Mutating a nanobody against an Mcm7-like protein

The target is DNA replication licensing factor Mcm7-like isoform X1 from Neoptera, possibly a single domain of it: MSKASLATSQPTVRGQTVFDRIFNTIQQFAGTNKVVKLAEVREQCASKGFGPDLIEECIESYEELNVWQVNQARTTLTFV

The starting nanobody, numbered sequentially along its chain, is: EVQLVESGGGLVQAGGSLRLSCVASGIITDDNNMAWYRQPPGNERDWVATILRGFTSYADSVKGRFTVSRDNAKNTLYLQMNSLEPEDTATYYCWDRKNSIWGQGTLVTVSS

Structures and binding effects alike are predictions and may be mistaken.

The first variant carries F55->I in CDR2, and the mutation is predicted to be harmful. The binder's phenylalanine rests against target F23, Y62 and V67, whereas the isoleucine variant cannot be placed reliably on the target. A smaller, branched side chain probably covers this hydrophobic patch less well than a flat ring.

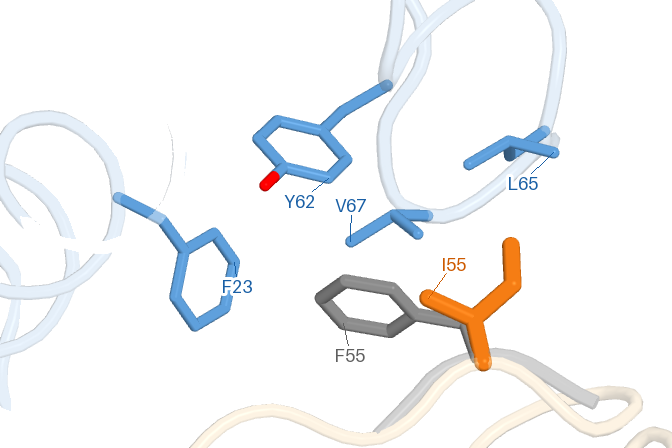
F55->I, overlaid on the parent's pose near target F23, Y62 and V67, with the old side chain gray, the new one orange and target residues blue. Throughout, dashed lines are the polar contacts of just the one model drawn; the text follows the consensus of the predictions, so the two can differ.

W95->H, in CDR3, is predicted to be harmless but no improvement, so tryptophan stays. Histidine gives up the packing against target T32, and hydrogen bonds from binder Y37 and R97 also go. Binder R45 now reaches T32 and binder K63 forms a salt bridge with target D20, which may compensate.

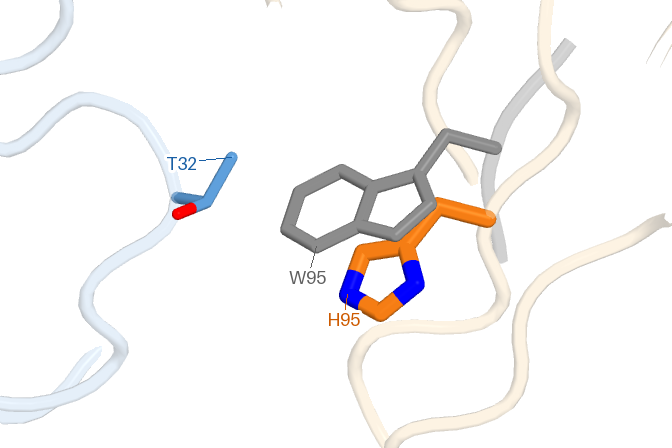
W95->H beside target T32.

With L52->I in CDR2, predicted affinity increases, and this variant becomes the parent sequence. Either side chain lies against target V67 and V80, so the local contacts do not explain the gain. Isoleucine may fit the valines better, and a salt bridge appears elsewhere, between binder K63 and target D20.

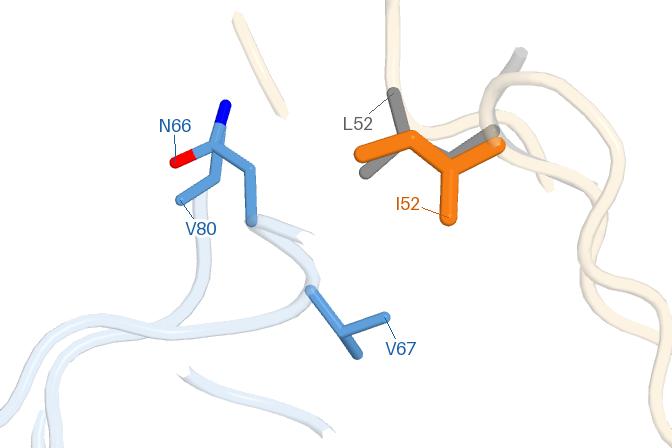
L52->I with target N66, V67 and V80.

N33->I, in the binder's CDR1, is expected to hurt badly. The asparagine hydrogen-bonds to the backbone of target V80, and with isoleucine no dependable binding mode emerges. A hydrocarbon side chain cannot make that bond and may leave a polar backbone group without a partner.

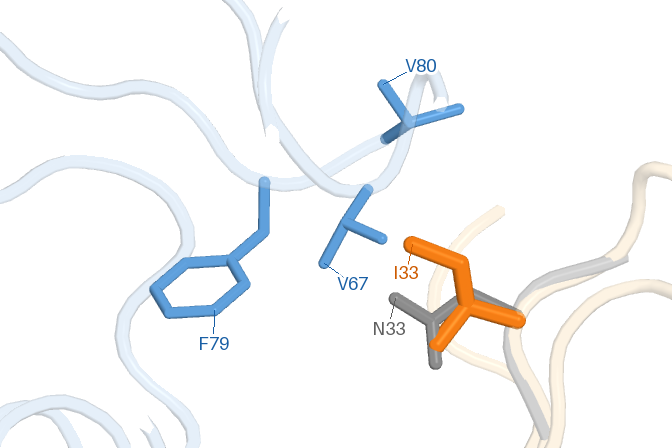
Binder N33->I, overlaid on the parent's pose near target V67, F79 and V80.

For R97->K in CDR3, the predicted effect is strongly negative. Arginine hydrogen-bonds to the target backbone at G31 and N33 and leans on target F79, while the lysine variant has no trustworthy placement. Keeping the positive charge is apparently not enough.

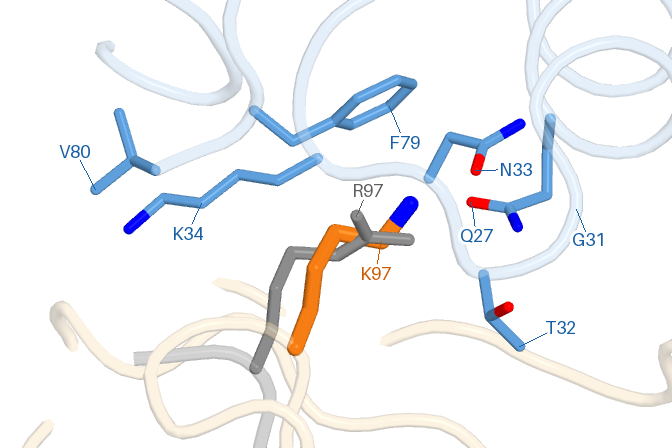
R97->K with the target's G31 to K34 stretch and F79.

R97->M is predicted to weaken binding greatly, so arginine remains. Methionine could in principle lie against target F79 but cannot donate arginine's hydrogen bonds to the target backbone. Their loss may contribute in this parent sequence, though the modelled complex is too uncertain to establish a cause.

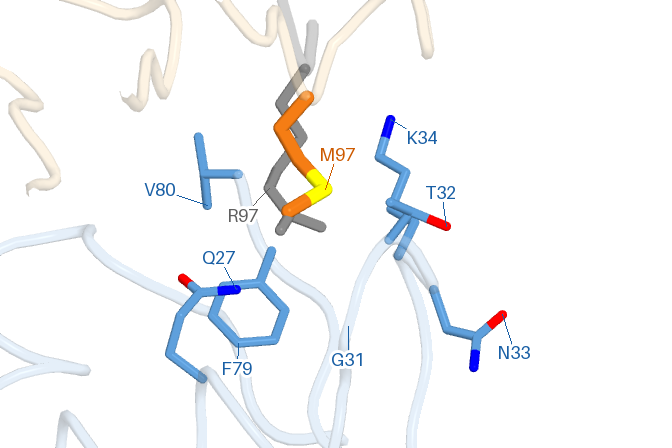
R97->M with target Q27, G31, N33 and F79.

Y58->D in CDR2 leaves predicted affinity about where it was and is not kept. Tyrosine only grazes target N24, while aspartate makes a backbone hydrogen bond with it, and binder D60 and K63 pick up target Q16. These added contacts bring no clear benefit, but the ring seems dispensable.

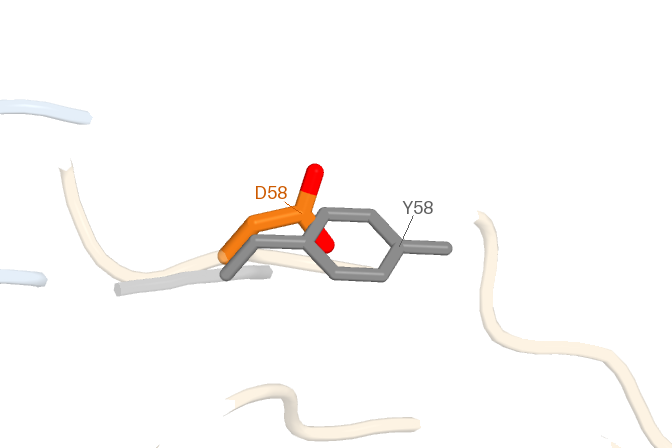
Y58->D, with no target residue near enough to be drawn.

S57->W in CDR2 is predicted to strengthen binding and joins the parent sequence. Serine hydrogen-bonds to target D20 and touches target F23. Tryptophan spreads across the target's D20, F23, Y62 and V67, hydrogen-bonding to D20 and Y62. Binder F55 cedes F23 and Y62, and binder I52 loses target V80. The indole, a broad nonpolar face with a polar NH, seems to suit this mixed surface well enough to outweigh those losses.

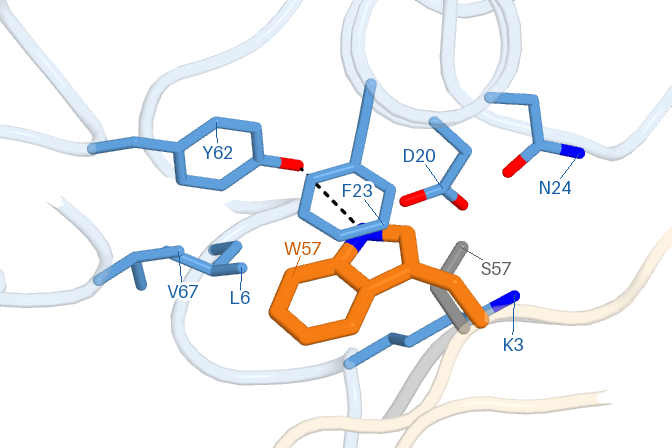
S57->W among target D20, F23, Y62 and V67.

When W57->A is made, predicted affinity decreases. Of the tryptophan's partners, alanine retains only target F23, and binder R53 loses its hydrogen bond to the backbone of target L65. Binder I52 and F55 recover their earlier packing, which apparently cannot replace the indole.

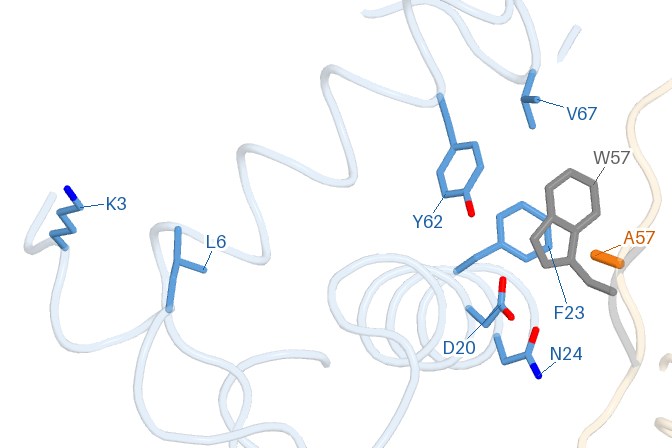
W57->A among target D20, F23, Y62 and V67.

W57->H is expected to hurt, and tryptophan stays. Histidine preserves the hydrogen bonds to target D20 and Y62 and most of the packing, but falls short of target V67, while binder R53 loses a bond to the backbone of target N66. This suggests that the size of the ring matters beyond its hydrogen bonding.

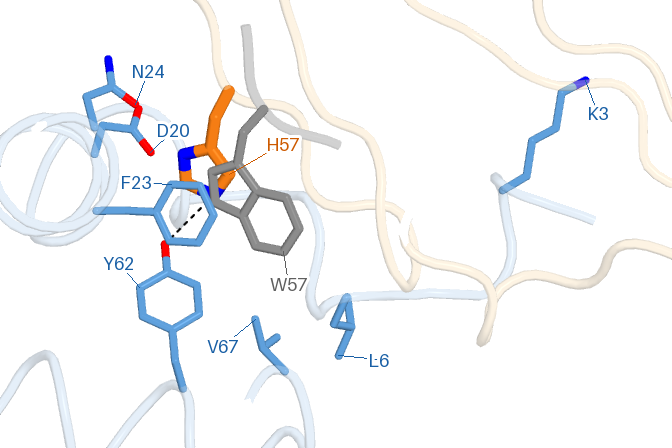
W57->H among target D20, F23, Y62 and V67.

The next variant combines G54->D in CDR2 with R97->L in CDR3. The predicted effect is positive, and both enter the parent sequence. Position 54 makes no lasting contact with the target before or after. Leucine gives up arginine's hydrogen bonds to target Q27, G31 and N33, keeps target F79 and adds packing against target K34. Binder T50 replaces binder Y37 as a partner for Q27, and binder F55 gains target V67.

Leucine plausibly suits the phenyl ring of F79 and the aliphatic stem of K34. Yet methionine, also nonpolar, fared very poorly in an earlier parent sequence, so shape, the presence of W57 or an indirect effect of D54 may matter. Neither mutation can be credited alone.

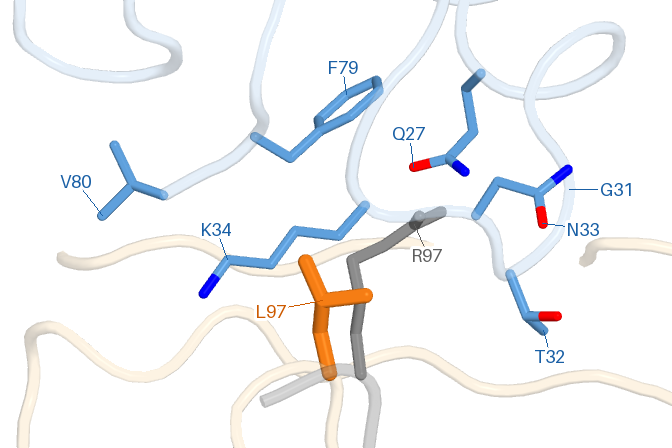
R97->L with target Q27, G31, N33, K34 and F79.

Y58->H is predicted to be neutral and is not carried forward. The nanobody shifts on the target, but the backbone hydrogen bond with target N24 survives. As with aspartate, the side chain at this position appears to matter little.

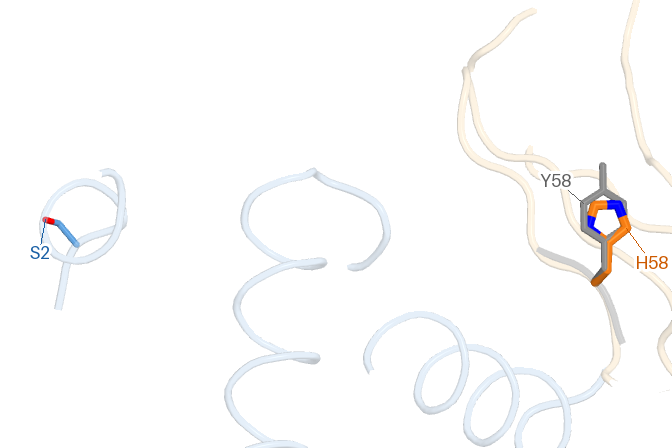
Y58->H near target S2.

F55->D is predicted to weaken binding. In the current parent sequence, phenylalanine sits against target S5, L65 and V67, whereas aspartate merely brushes V67. A short, charged side chain is probably a poor match for this largely nonpolar surface, and together with the isoleucine result this points to a preference for the ring.

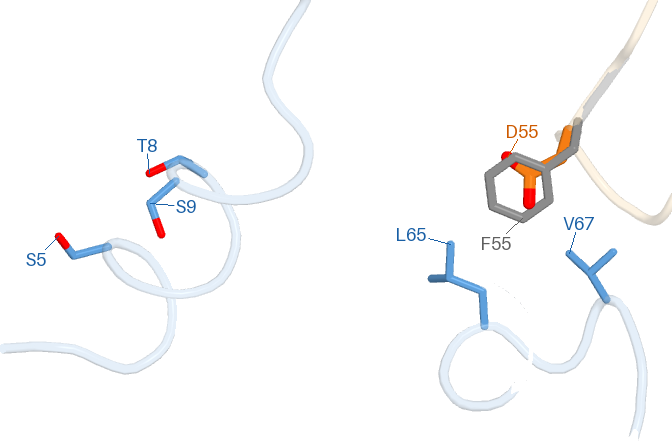
F55->D with target S5, L65 and V67.

With W57->V, predicted affinity decreases sharply. Valine holds on to target F23 but loses D20, Y62 and V67, and the nanobody shifts. Binder W47 and F55 move onto F23, while other contacts break, including the hydrogen bond from binder T50 to target Q27. The tryptophan may therefore help set the orientation of the whole interface.

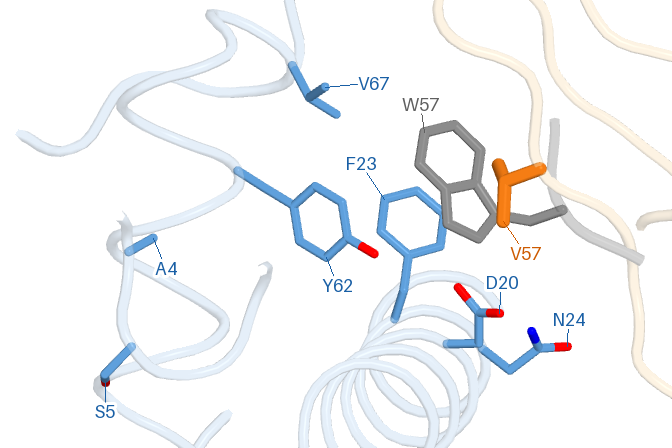
W57->V among target D20, F23, Y62 and V67.

I52->V is expected to make little difference, so isoleucine is retained. By now it has only a glancing contact with target V67, and valine has no consistent contact at all. Binder R53 also stops packing against target N66. Position 52 seems to have become peripheral.

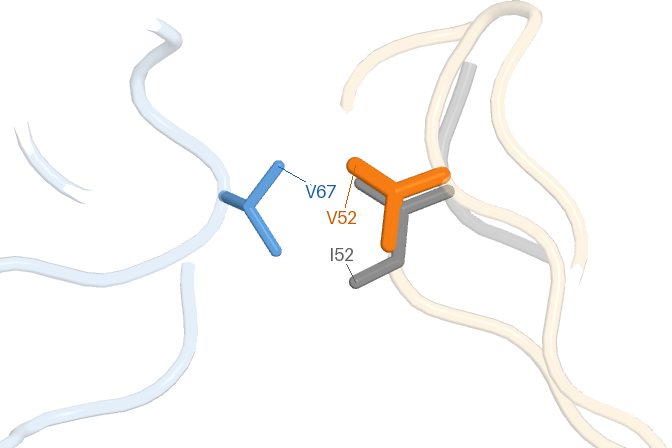
I52->V beside target V67.

W57->R is predicted to be very harmful. Arginine still lies against target D20 and F23, hydrogen-bonds to target Y62 and even forms a salt bridge with D20, but it loses the packing against target Y62 and V67. Neighbouring binder residues gain contacts with F23 and V67 without rescuing it. A flexible, charged chain is probably no substitute for a rigid aromatic face here.

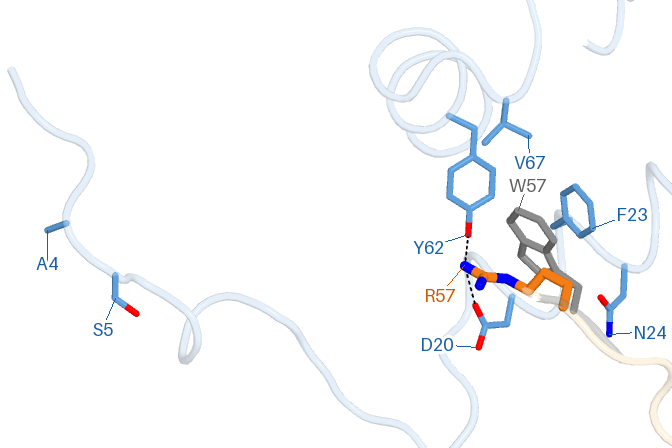
W57->R among target D20, F23, Y62 and V67.

For T56->I together with W57->E, the predicted effect is strongly negative. Threonine only skims target A4, while tryptophan covers the patch around target F23 and Y62, and the double mutant finds no convincing orientation. Removing the indole and putting a negative charge near target D20 is the likelier cause, although the two mutations are not tested separately.

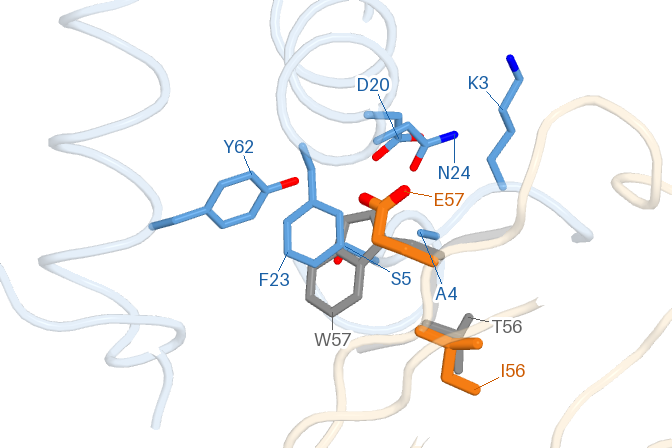
T56->I and W57->E, overlaid on the parent's pose near target A4, D20, F23 and Y62.

The best design overall carries L52->I, G54->D, S57->W and R97->L. It is predicted to bind far better than the starting nanobody, and its interface is modelled with confidence. Its sequence is: EVQLVESGGGLVQAGGSLRLSCVASGIITDDNNMAWYRQPPGNERDWVATIIRDFTWYADSVKGRFTVSRDNAKNTLYLQMNSLEPEDTATYYCWDLKNSIWGQGTLVTVSS

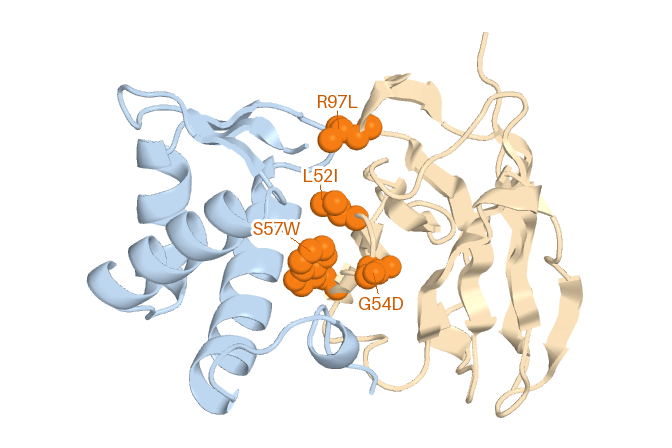
The whole final complex, with the target pale blue, the binder pale orange and the side chains that differ from the start as orange spheres.

Against this target, the predictions favor aromatic coverage from CDR2 above all. Binder position 57 does best with tryptophan, which spans target D20, F23, Y62 and V67 and hydrogen-bonds to Y62. Position 55 does best with phenylalanine, against target S5, L65 and V67. In CDR3, leucine at 97 against target K34 and F79 is favored, at least in the company of binder D54 and W57.

Around these positions, binder W47 lies along target N24, Q27 and Q28, and binder Y37, W95 and W102 gather around target T32. Hydrogen bonds run from binder T50 to target Q27, from binder Y37 to the backbone of target G31, and from binder R53 to the backbone of target L65 and N66. Of these supporting residues only W95 is varied, and it tolerates histidine. Position 58, which makes a backbone hydrogen bond with target N24, is also permissive, and position 52 accepts valine in the best design.

The predictions argue against smaller or charged side chains at binder position 57, isoleucine or aspartate at 55, isoleucine in place of the binder's N33, and lysine or methionine at 97 in the background tested. An added salt bridge or a preserved hydrogen bond is not expected to make up for losing tryptophan's broad packing on the target's hydrophobic patch.